The target is an RNI-like protein from Mortierellaceae: MESVERNKHHIKHLEIKSCAFGQSSTSARCEIISSIIKNSTLVTLDLVNSLIGDNEAVVLSEALKTNSTLATLGLEYNSIGDNGAVALSEALKTNSTLTTLNLTETSIGRNGAQALFESLKTNSTLTNLNLWGISVGEKGAVALSEALKTNSTLTILDLWGGWMESYGAEVLSEALKTNSTLITLELGDNLIGPDGAVALSEALKTNSTLTTLGLESNSIGDSGAQALSDVLKTNSSLIALNLRENSIGPNGAQALSEALKTNSTLTA

The starting binder is a 115-residue nanobody: QVQLQESGGGLVQAGGSLRLSCAASGSTVSNVNTTWYRQAPGKQREWVATMHSNGGTDYASSVEGRFTLSRDNAKNTVYLQMNSLKPEDTAVYYCNLLRLMEKYWGQGTQVTVSS

In silico complex, binder last:
């Protein structure tokens, strides 16, 4: 059964969850997507798990260049790869209405991620970018760092599982020292390690706008926990810090506990 | 439930080749991202290569040009062909599947490259 909306003049929010839509041909999906975006006033379009690949993403991206109504686009759990991500990045350079883009668990690799980050140098309307489970790597981390030094509109970035490692965390930390608009940064499962935690702690000494930092499953250890504990004694902007599953032993836990005795802003 | 079995590790001389296998059950490899990691003694785990659900591949710069991913959907297996091996490639290699925001790990296979 197809769940594609047919009364486009009255609908602001459309969610397509259909095995039938996903089973239709690429040509049919491309025509439906183009028609929806070009001929509607949709504010939200959710295409979760709809077998959207690069061909569909290219068509969607072309339509986005001229669309002025869509604010939220969900593309989670689709097979969009680097070519589709490049097309989306080109659309983001000219689209001025999309604020939220979700690409969770797509097939985008580090080349596509790099293109998306480079588009942030010119895009000034996207505020939420979700790249959960996307390969970013060290080169992607460099591109992101460069983008964050100039972008002043992105406030929420999810990079869970991005393979940034300690070097990527070091490079990103340099951007965080000067970026004053990012509010939420999710870096779970990025292989950051103790050295990456030290680098992020250095950024938090001067960054006063980040309020949520997710560091779950990064093998931070006791030495990384110590570095974070030290900065928490003086940082007064961070509200939430997720350190679950980081191999923090009793020494690291004690350091965090002592920091929390003097820190009055962290609540999570 | 999702289970992963790595195989194909062993001892090899520098310049040699090995092919690692990651066989999956409980999930297909064609609908998920499959990642190879490695961890040398006393080192942090590092990313090696990822095969995306659409068949695209990414490689860490330290292995690019020497390692190649492939997939056999009928055997539900992802392969890592490792050529021109160097002593610094010595590590336990393990594969990981990411499905619906959950990670599934194998137990790993040892690769030792002698000089």
């Amino acid at each position: 059964m197809e769940s594609v909306e047919r009364n486009k003049h009255h609908i602001k929010h459309l969610e397509i969850k259909s095995c039938a839509f996903g089973q239709s041909s690429t040509s049919a999906r491309c025509e439906i997507i183009s028609s929806i975006i070009k001929n509607s006033t949709l504010v939200t379009l959710d295409l979760v798990n709809s077998l959207i690949g690069d061909n569909e993403a290219v068509v969607l991206s072309e339509a986005l260049k001229t669309n002025s109504t869509l604010a939220t686009l969900g593309l989670e759990y689709n097979s969009i790869g680097d070519n589709g991500a490049v097309a989306l990045s080109e659309a983001l350079k000219t689209n001025s209405t999309l604020t939220t883009l979700n690409l969770t668990e797509t097939s985008i690799g580090r080349n596509g991620a790099q293109a998306l980050f480079e588009s942030l140098k010119t895009n000034s309307t996207l505020t939420n970018l979700n790249l959960w489970g996307i390969s970013v790597g060290e080169k992607g981390a460099v591109a992101l760092s460069e983008a964050l030094k100039t972008n002043s509109t992105l406030t929420i970035l999810d990079l869970w599982g991005g393979w940034m490692e300690s070097y990527g965390a070091e490079v990103l930390s340099e951007a965080l020292k000067t970026n004053s608009t990012l509010i939420t940064l999710e870096l779970g499962d990025n292989l950051i390690g103790p050295d990456g935690a030290v680098a992020l702690s250095e950024a938090l000494k001067t960054n006063s706008t980040l309020t949520t930092l997710g560091l779950e499953s990064n093998s931070i250890g006791d030495s990384g926990a110590q570095a974070l504990s030290d900065v928490l004694k003086t940082n007064s902007s961070l509200i939430a810090l997720n350190l679950r599953e980081n191999s923090i032993g009793p020494n690291g836990a004690q350091a965090l506990s002592e920091a929390l005795k003097t820190n009055s802003t962290l609540t999570a | 439930q999702v289970q992963l079995q790595e195989s194909g590790g062993g001892l090899v001389q520098a310049g040699g080749s090995l092919r690692l296998s990651c066989a999956a059950s409980g999930s297909t490899v064609s609908n998920v991202n499959t990642t190879w990691y490695r961890q040398a003694p006393g080192k942090q785990r590092e990313w090696v290569a990822t095969m995306h659900s659409n068949g695209g591949t990414d490689y860490a710069s330290s292995v690019e040009g020497r390692f190649t991913l492939s997939r056999d959907n009928a055997k539900n297996t992802v392969y890592l062909q490792m050529n021109s091996l160097k002593p610094e490639d010595t590590a336990v290699y393990y594969c990981n599947l990411l499905r619906l925001m959950e990670k599934y790990w194998g137990q790993g296979t040892q690769v030792t490259v002698s000089s």

The site consists mostly of target loops, where Tyr77, Trp132 and Trp163 offer aromatic surfaces, Ser107 offers hydrogen bonds, and Glu105, Arg110 and Asp189 carry charges. The nanobody meets it with all three CDR loops and some framework. Numbering is sequential along each chain, with no antibody scheme, and mutations are always in the binder. All structures and binding effects here are computed, not measured.

Round 1 is N33R+D58E+R99E. Binder Asn33 grazes target Thr106 and Gly133, Asp58 forms a salt bridge with target Arg110, and Arg99 brushes target Glu105. Is this bad news for predicted binding?

Result: No, it is good news, and this becomes the working design. Arg33 hydrogen-bonds to the target's Gly133 backbone and packs on Trp163. Glu58 keeps the bridge and adds a hydrogen bond to target Ser135, while Glu99 stays marginal. Longer reach at 33 and 58 probably helps, though no mutation is isolated.

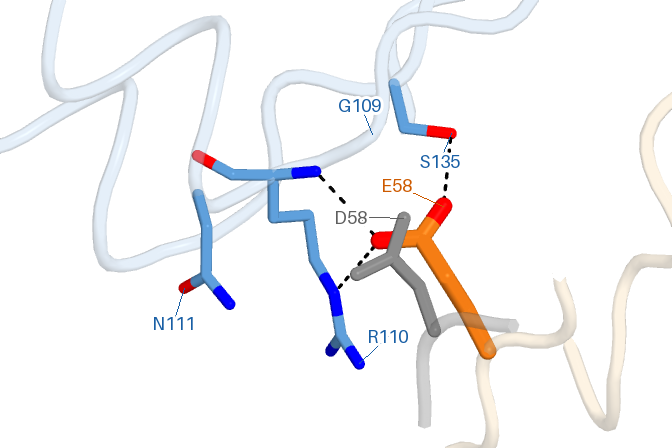
D58E near target Gly109, Arg110 and Ser135, with the old side chain gray, the new one orange and target residues blue. These views use one predicted model apiece and draw its polar contacts as dashes; the discussion ignores those that don't recur across predictions.

Round 2 is Y59W+L98R. The backbone of binder Tyr59 hydrogen-bonds to target Arg110, and Leu98 packs against target Glu105 and Trp132. Should we expect a downgrade from the working design?

Result: Yes, a large one, with no reliable pose. Burying a charge at 98 may be costly, but Trp59 could also be responsible.

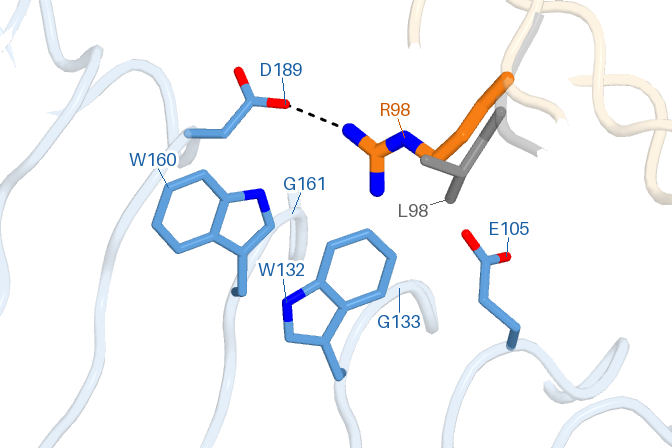
L98R beside target Glu105, Trp132 and Trp160.

Round 3 is H52F. In CDR2, His52 touches only target Ser107. Would the binder be predicted to bind better or worse?

Result: Better, and Phe52 is kept. It covers target Ser107, Ile108, Gly109 and Ser135. A larger, nonpolar ring seems to suit this stretch, where the lack of a side chain on glycine allows a close approach.

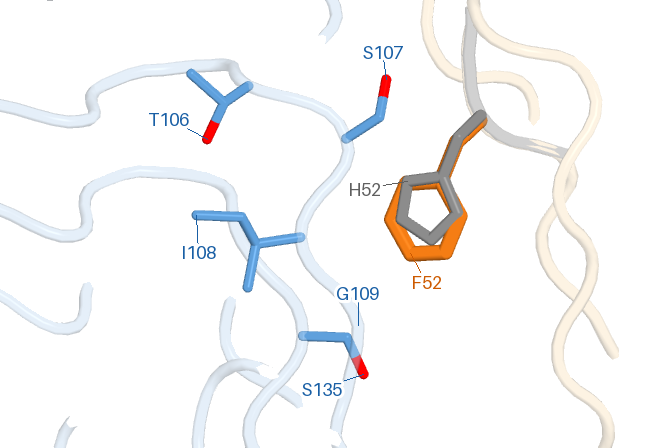
H52F with target Ser107, Ile108, Gly109 and Ser135.

Round 4 is Y59G+K103R. Binder Tyr59 has its backbone bond to target Arg110, while Lys103 lies against target Trp160 and pairs with Asp189. Does this raise, lower or preserve modelled binding?

Result: It lowers it sharply, leaving no trustworthy pose. Glycine might loosen the backbone, or arginine might fit poorly, but there are no contacts to settle it.

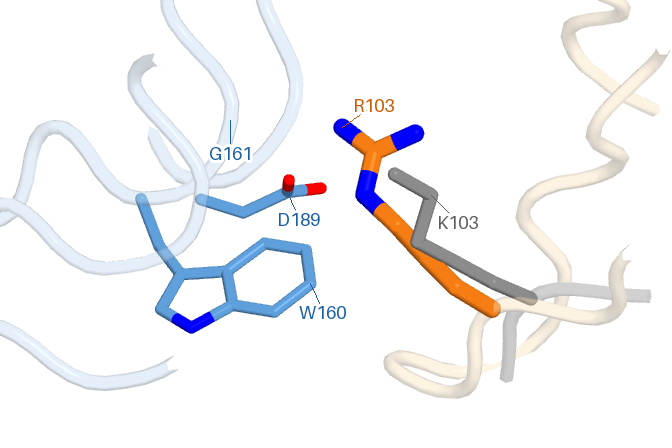
K103R near target Trp160 and Asp189.

Round 5 is M101Q+E102R, both in CDR3. Met101 packs on target Tyr77 and Trp132, with a backbone bond to Glu105. Binder Glu102 has no lasting contact. Does the prediction suffer?

Result: No, it improves, and both mutations are carried forward. Gln101 keeps the backbone bond and packs on target Thr104 and Trp132, while Arg102 just reaches target Glu105 and Trp132. Swapping a negative charge for a positive one near that glutamate may help, but either mutation could account for the gain.

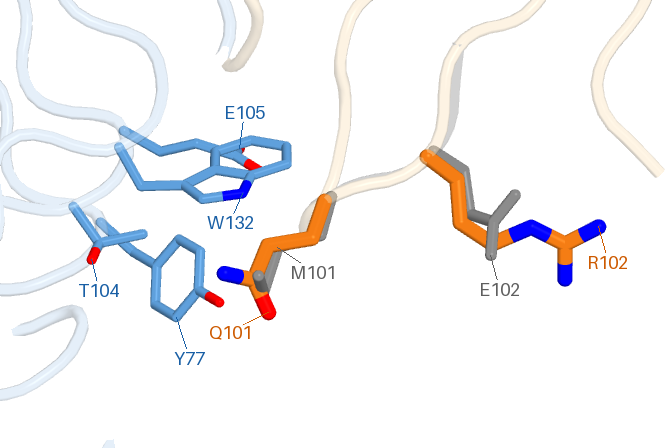
M101Q+E102R beside target Tyr77, Thr104, Glu105 and Trp132.

Round 6 is R33N+E58D, restoring two starting residues. Binder Arg33 now bonds to the backbones of target Gly133 and Gly161 and rests on Trp163, while Glu58 engages target Gly109, Arg110 and Ser135. Is the variant a predicted downgrade?

Result: Yes, a steep one. Asn33 bonds only to the target's Thr106 backbone, and Asp58 holds target Arg110 but loses Gly109 and Ser135. This supports the value of reach, without dividing it between the two positions.

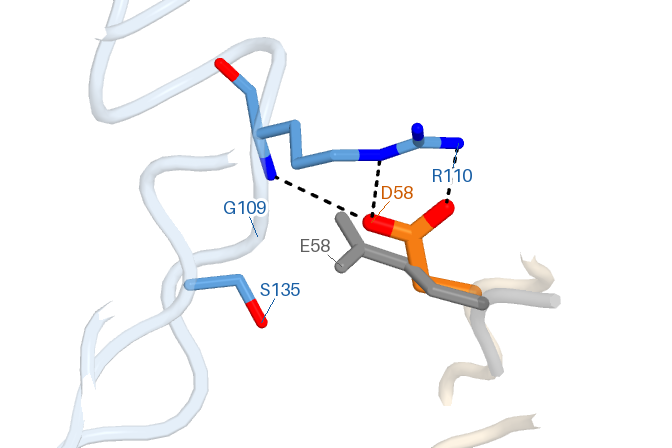
E58D with target Gly109, Arg110 and Ser135.

Round 7 is N54M+L98F. Binder Asn54 packs on target Ser107 and bonds to it through the backbone. Leu98 sits against target Glu105, Trp132 and Trp160. Should we expect better or worse binding?

Result: Much worse, with no dependable pose. Either larger side chain might crowd its neighbours, though that is conjecture.

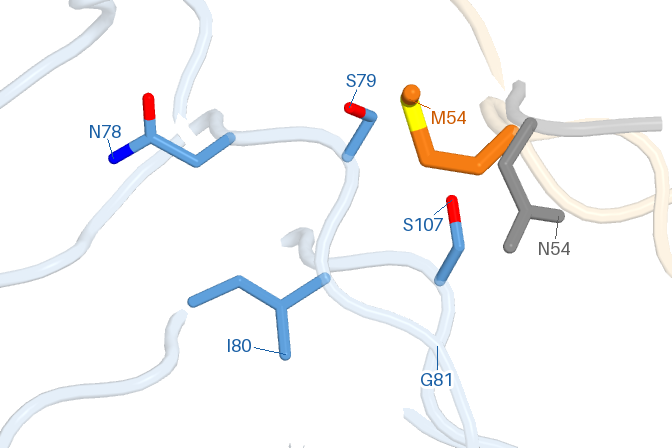
N54M, laid onto the earlier design's pose, near target Ser79, Gly81 and Ser107.

Round 8 is F52W+N54R+E99D. Binder Phe52 covers target Ser107 to Gly109 plus Ser135, Asn54 also meets Ser107, and binder Glu99 hardly touches target Glu105. Does computed binding rise, fall or hold?

Result: It falls a long way, and the complex cannot be placed with confidence. Two bulkier residues close together in CDR2 may be too much for the surface.

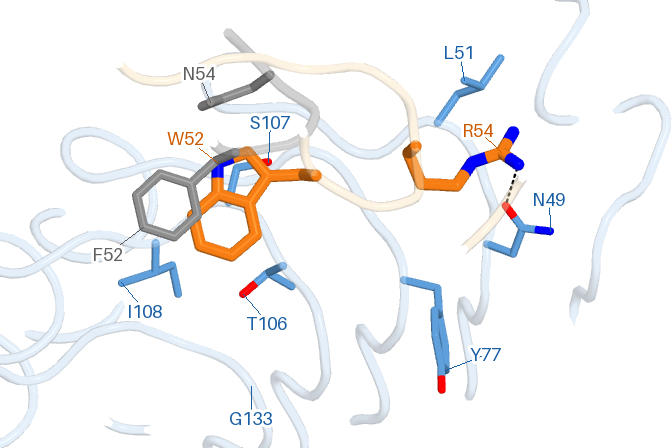
F52W+N54R with target Tyr77, Thr106, Ser107 and Ile108.

Round 9 is R33K+E58R+Y59R. Binder Arg33 bonds to two target glycines, Glu58 pairs with target Arg110, and Tyr59 now only skims that arginine. Is this bad news for the predicted interaction?

Result: Yes, very bad, and no convincing pose emerges. Two new positive charges near target Arg110 would plausibly repel it, and lysine offers fewer hydrogen-bonding options at 33.

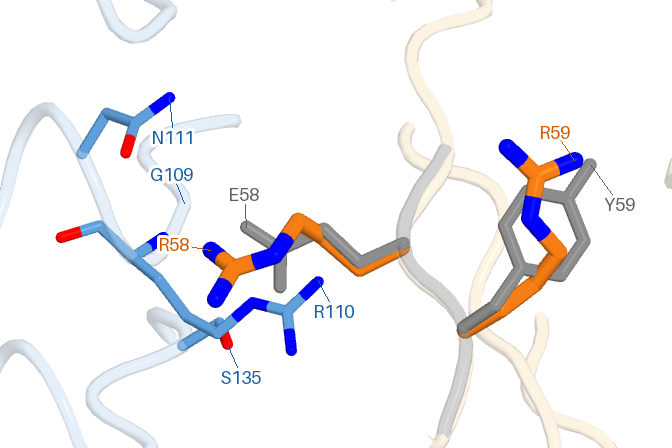
E58R+Y59R, laid onto the earlier design's pose, near target Gly109, Arg110 and Ser135.

Round 10 is R33N+E58D+R102E. Binder Arg33 and Glu58 hold the contacts described in round 6, and Arg102 lightly touches target Glu105 and Trp132. Is this a step down in the prediction?

Result: Yes, a big one. Asn33 and Asp58 repeat their earlier losses, and Glu102 makes no stable contact. Gains elsewhere, including a bond from binder Gln101 to target Tyr77, do not compensate. Since R33N+E58D already causes a large drop, this says little about 102.

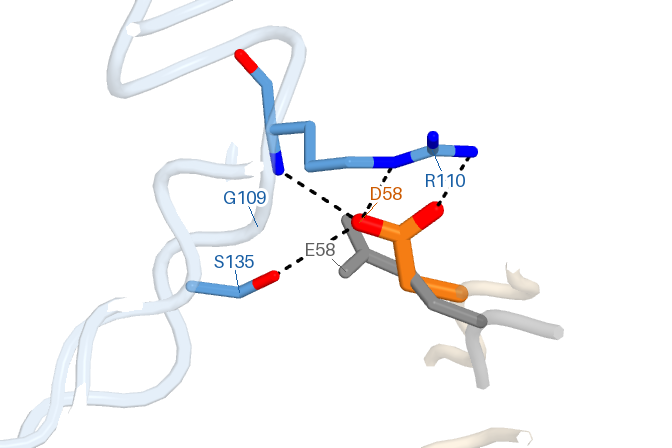
E58D beside target Gly109, Arg110 and Ser135.

Round 11 is N54M+L98I. Binder Asn54 contacts target Ser107, and Leu98 meets target Glu105, Trp132 and Trp160. Would modelled binding be better or worse?

Result: Far worse, again without a credible pose. N54M is shared with round 7 and is therefore a suspect, but isoleucine's different branching could also spoil the fit.

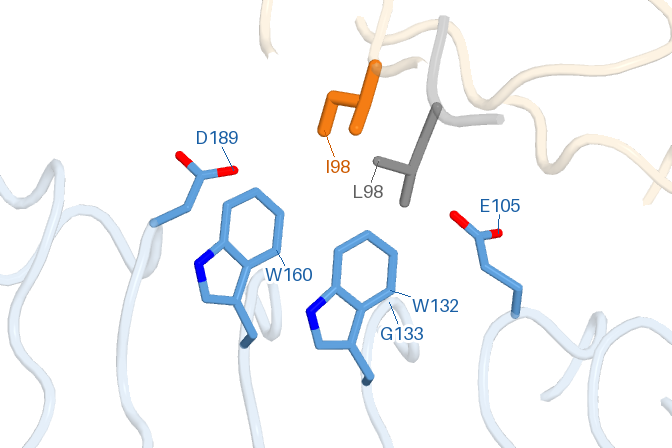
L98I near target Glu105, Trp132 and Trp160.

Round 12 is F52L. Binder Phe52 lies across target Ser107, Ile108, Gly109 and Ser135. Does leucine raise, lower or preserve predicted binding?

Result: It lowers it greatly. Leu52 touches only target Gly109, and binder Leu98 loses target Trp160, although some contacts appear elsewhere. Being nonpolar is apparently not enough: position 52 seems to need the broad, flat face of phenylalanine.

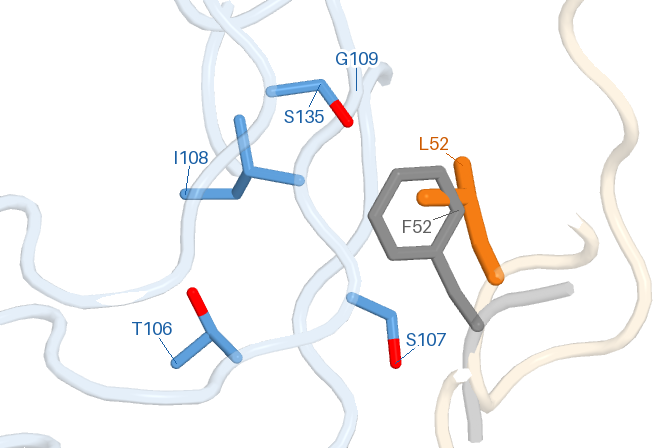
F52L with target Ser107, Ile108, Gly109 and Ser135.

Round 13 is F52M+Y59R. Binder Phe52 covers that same patch, and Tyr59 makes only glancing contact with target Arg110. Is this expected to hurt binding?

Result: Yes, badly. Met52 reaches only target Ser107, and binder Leu98 again loses target Trp160. Arg59 makes a backbone bond to target Arg110 but brings a like charge nearby. The lost coverage echoes round 12, although Arg59 may contribute.

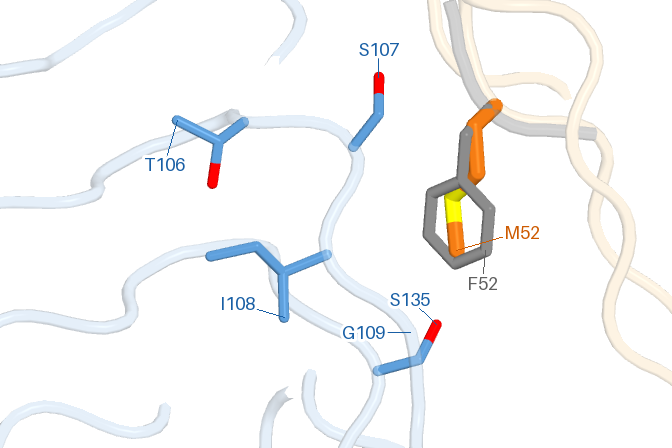
F52M beside target Ser107, Ile108, Gly109 and Ser135.

Round 14 is L98R+L100D. Binder Leu98 packs on target Glu105, Trp132 and Trp160, while Leu100 rests on target Tyr77 and bonds to Glu105 through the backbone. Does the prediction make this a downgrade?

Result: Yes, a severe one. Arg98 keeps both tryptophans and gains a salt bridge to target Asp189, but Asp100 has no persistent contact, and binder Arg33 loses target Gly161 and Trp163. Aspartate is probably a poor match for an aromatic ring and a nearby glutamate, and the new bridge does not rescue the pair.

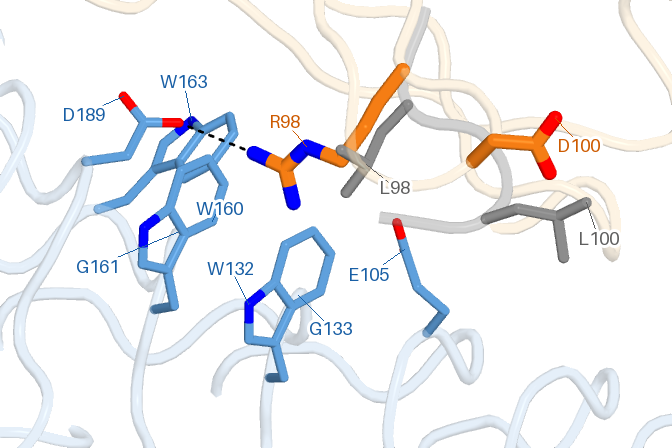
L98R+L100D with target Glu105, Trp132, Trp160 and Asp189.

Round 15 is R33F+L98N+L100I. Binder Arg33 bonds to target Gly133 and Gly161, Leu98 packs on target Trp132 and Trp160, and Leu100 on target Tyr77. Is binding expected to be better or worse?

Result: Much worse, and the pose is uncertain. Phenylalanine cannot donate arginine's hydrogen bonds and asparagine offers less nonpolar surface, but the individual effects are unknown.

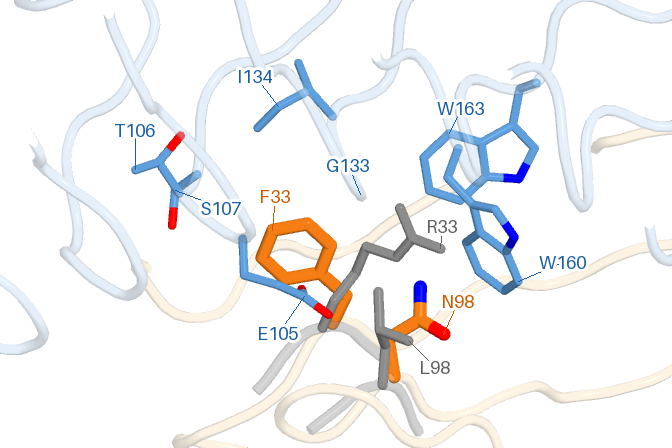
R33F+L98N near target Glu105, Gly133, Trp160 and Trp163.

Round 16 is T50V+K103S. Binder Thr50 packs on target Trp163, and Lys103 contacts target Trp160 and forms a salt bridge with Asp189. Does this raise, lower or preserve computed binding?

Result: It raises it, and both mutations join the working design. Val50 still packs on target Trp163, Ser103 only grazes target Trp160, and binder Leu98 loses target Glu105. These contacts do not explain the gain. Trading threonine's hydroxyl for a methyl may suit the tryptophan, and the salt bridge appears dispensable here.

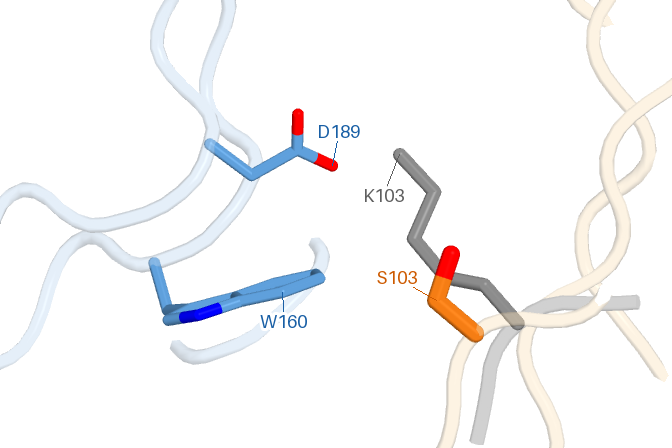
K103S with target Trp160 and Asp189.

Round 17 is V50W+F52L. Binder Val50 rests on target Trp163, and Phe52 spans target Ser107 to Gly109 plus Ser135. Is this bad news for modelled binding?

Result: Yes, very much so. Trp50 touches target Ser135 as well as Trp163, but Leu52 meets only target Ser107, and binder Leu100 loses target Tyr77. F52L is damaging alone, so tryptophan may simply fail to make up for it.

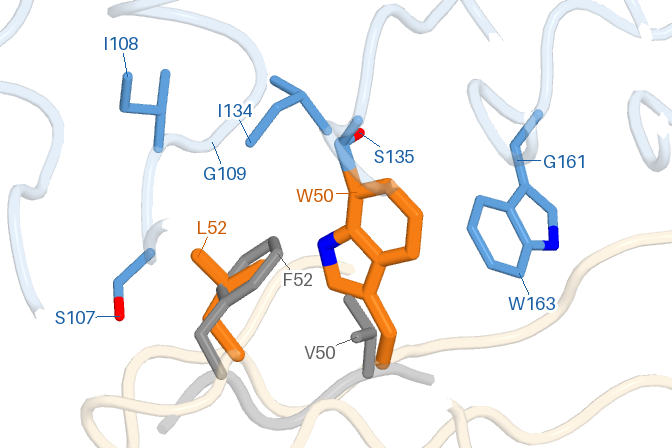
V50W+F52L beside target Ser107, Gly109, Ser135 and Trp163.

The best design comes from round 16 and carries N33R+T50V+H52F+D58E+R99E+M101Q+E102R+K103S. It has a confidently modelled interface and is predicted to bind far better than the start: QVQLQESGGGLVQAGGSLRLSCAASGSTVSNVRTTWYRQAPGKQREWVAVMFSNGGTEYASSVEGRFTLSRDNAKNTVYLQMNSLKPEDTAVYYCNLLELQRSYWGQGTQVTVSS

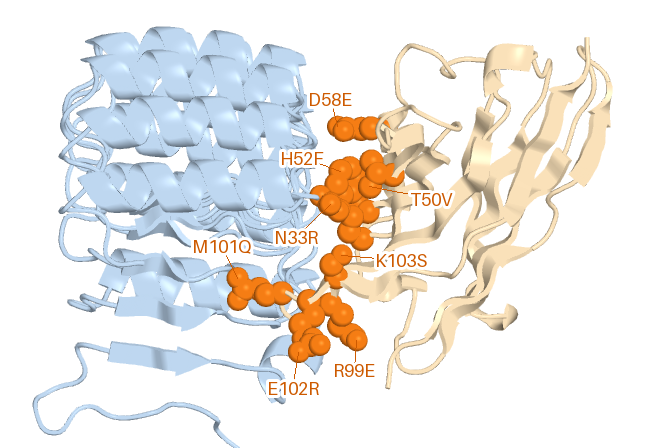
The final complex, with the target pale blue, the binder pale orange and side chains that differ from the start as orange spheres.

The predictions favor phenylalanine at binder position 52, covering target Ser107 to Gly109 and Ser135, and this is the best-isolated finding. They also favor two long side chains, supported as a pair: Arg33 to bond with the backbones of target Gly133 and Gly161, and Glu58 to engage target Arg110 and Ser135.

Target Trp163 is surrounded by binder Arg33, Thr35, Tyr37, Trp47 and the small, nonpolar Val50. The binder's polar Ser53 and Asn54 bond to target Ser107. In CDR3, nonpolar Leu98 packs on target Trp132 and Trp160, Leu100 rests on target Tyr77, and positions 100 and 101 make backbone bonds to target Glu105. A salt bridge to target Asp189 appears optional.

The predictions argue against leucine at 52 and against shortening 33 and 58 together. More tentatively, since these changes only come in combinations, they discourage methionine or tryptophan at 52, bulk at 54, positive charge facing target Arg110, and replacing binder Tyr59, Leu98 or Leu100.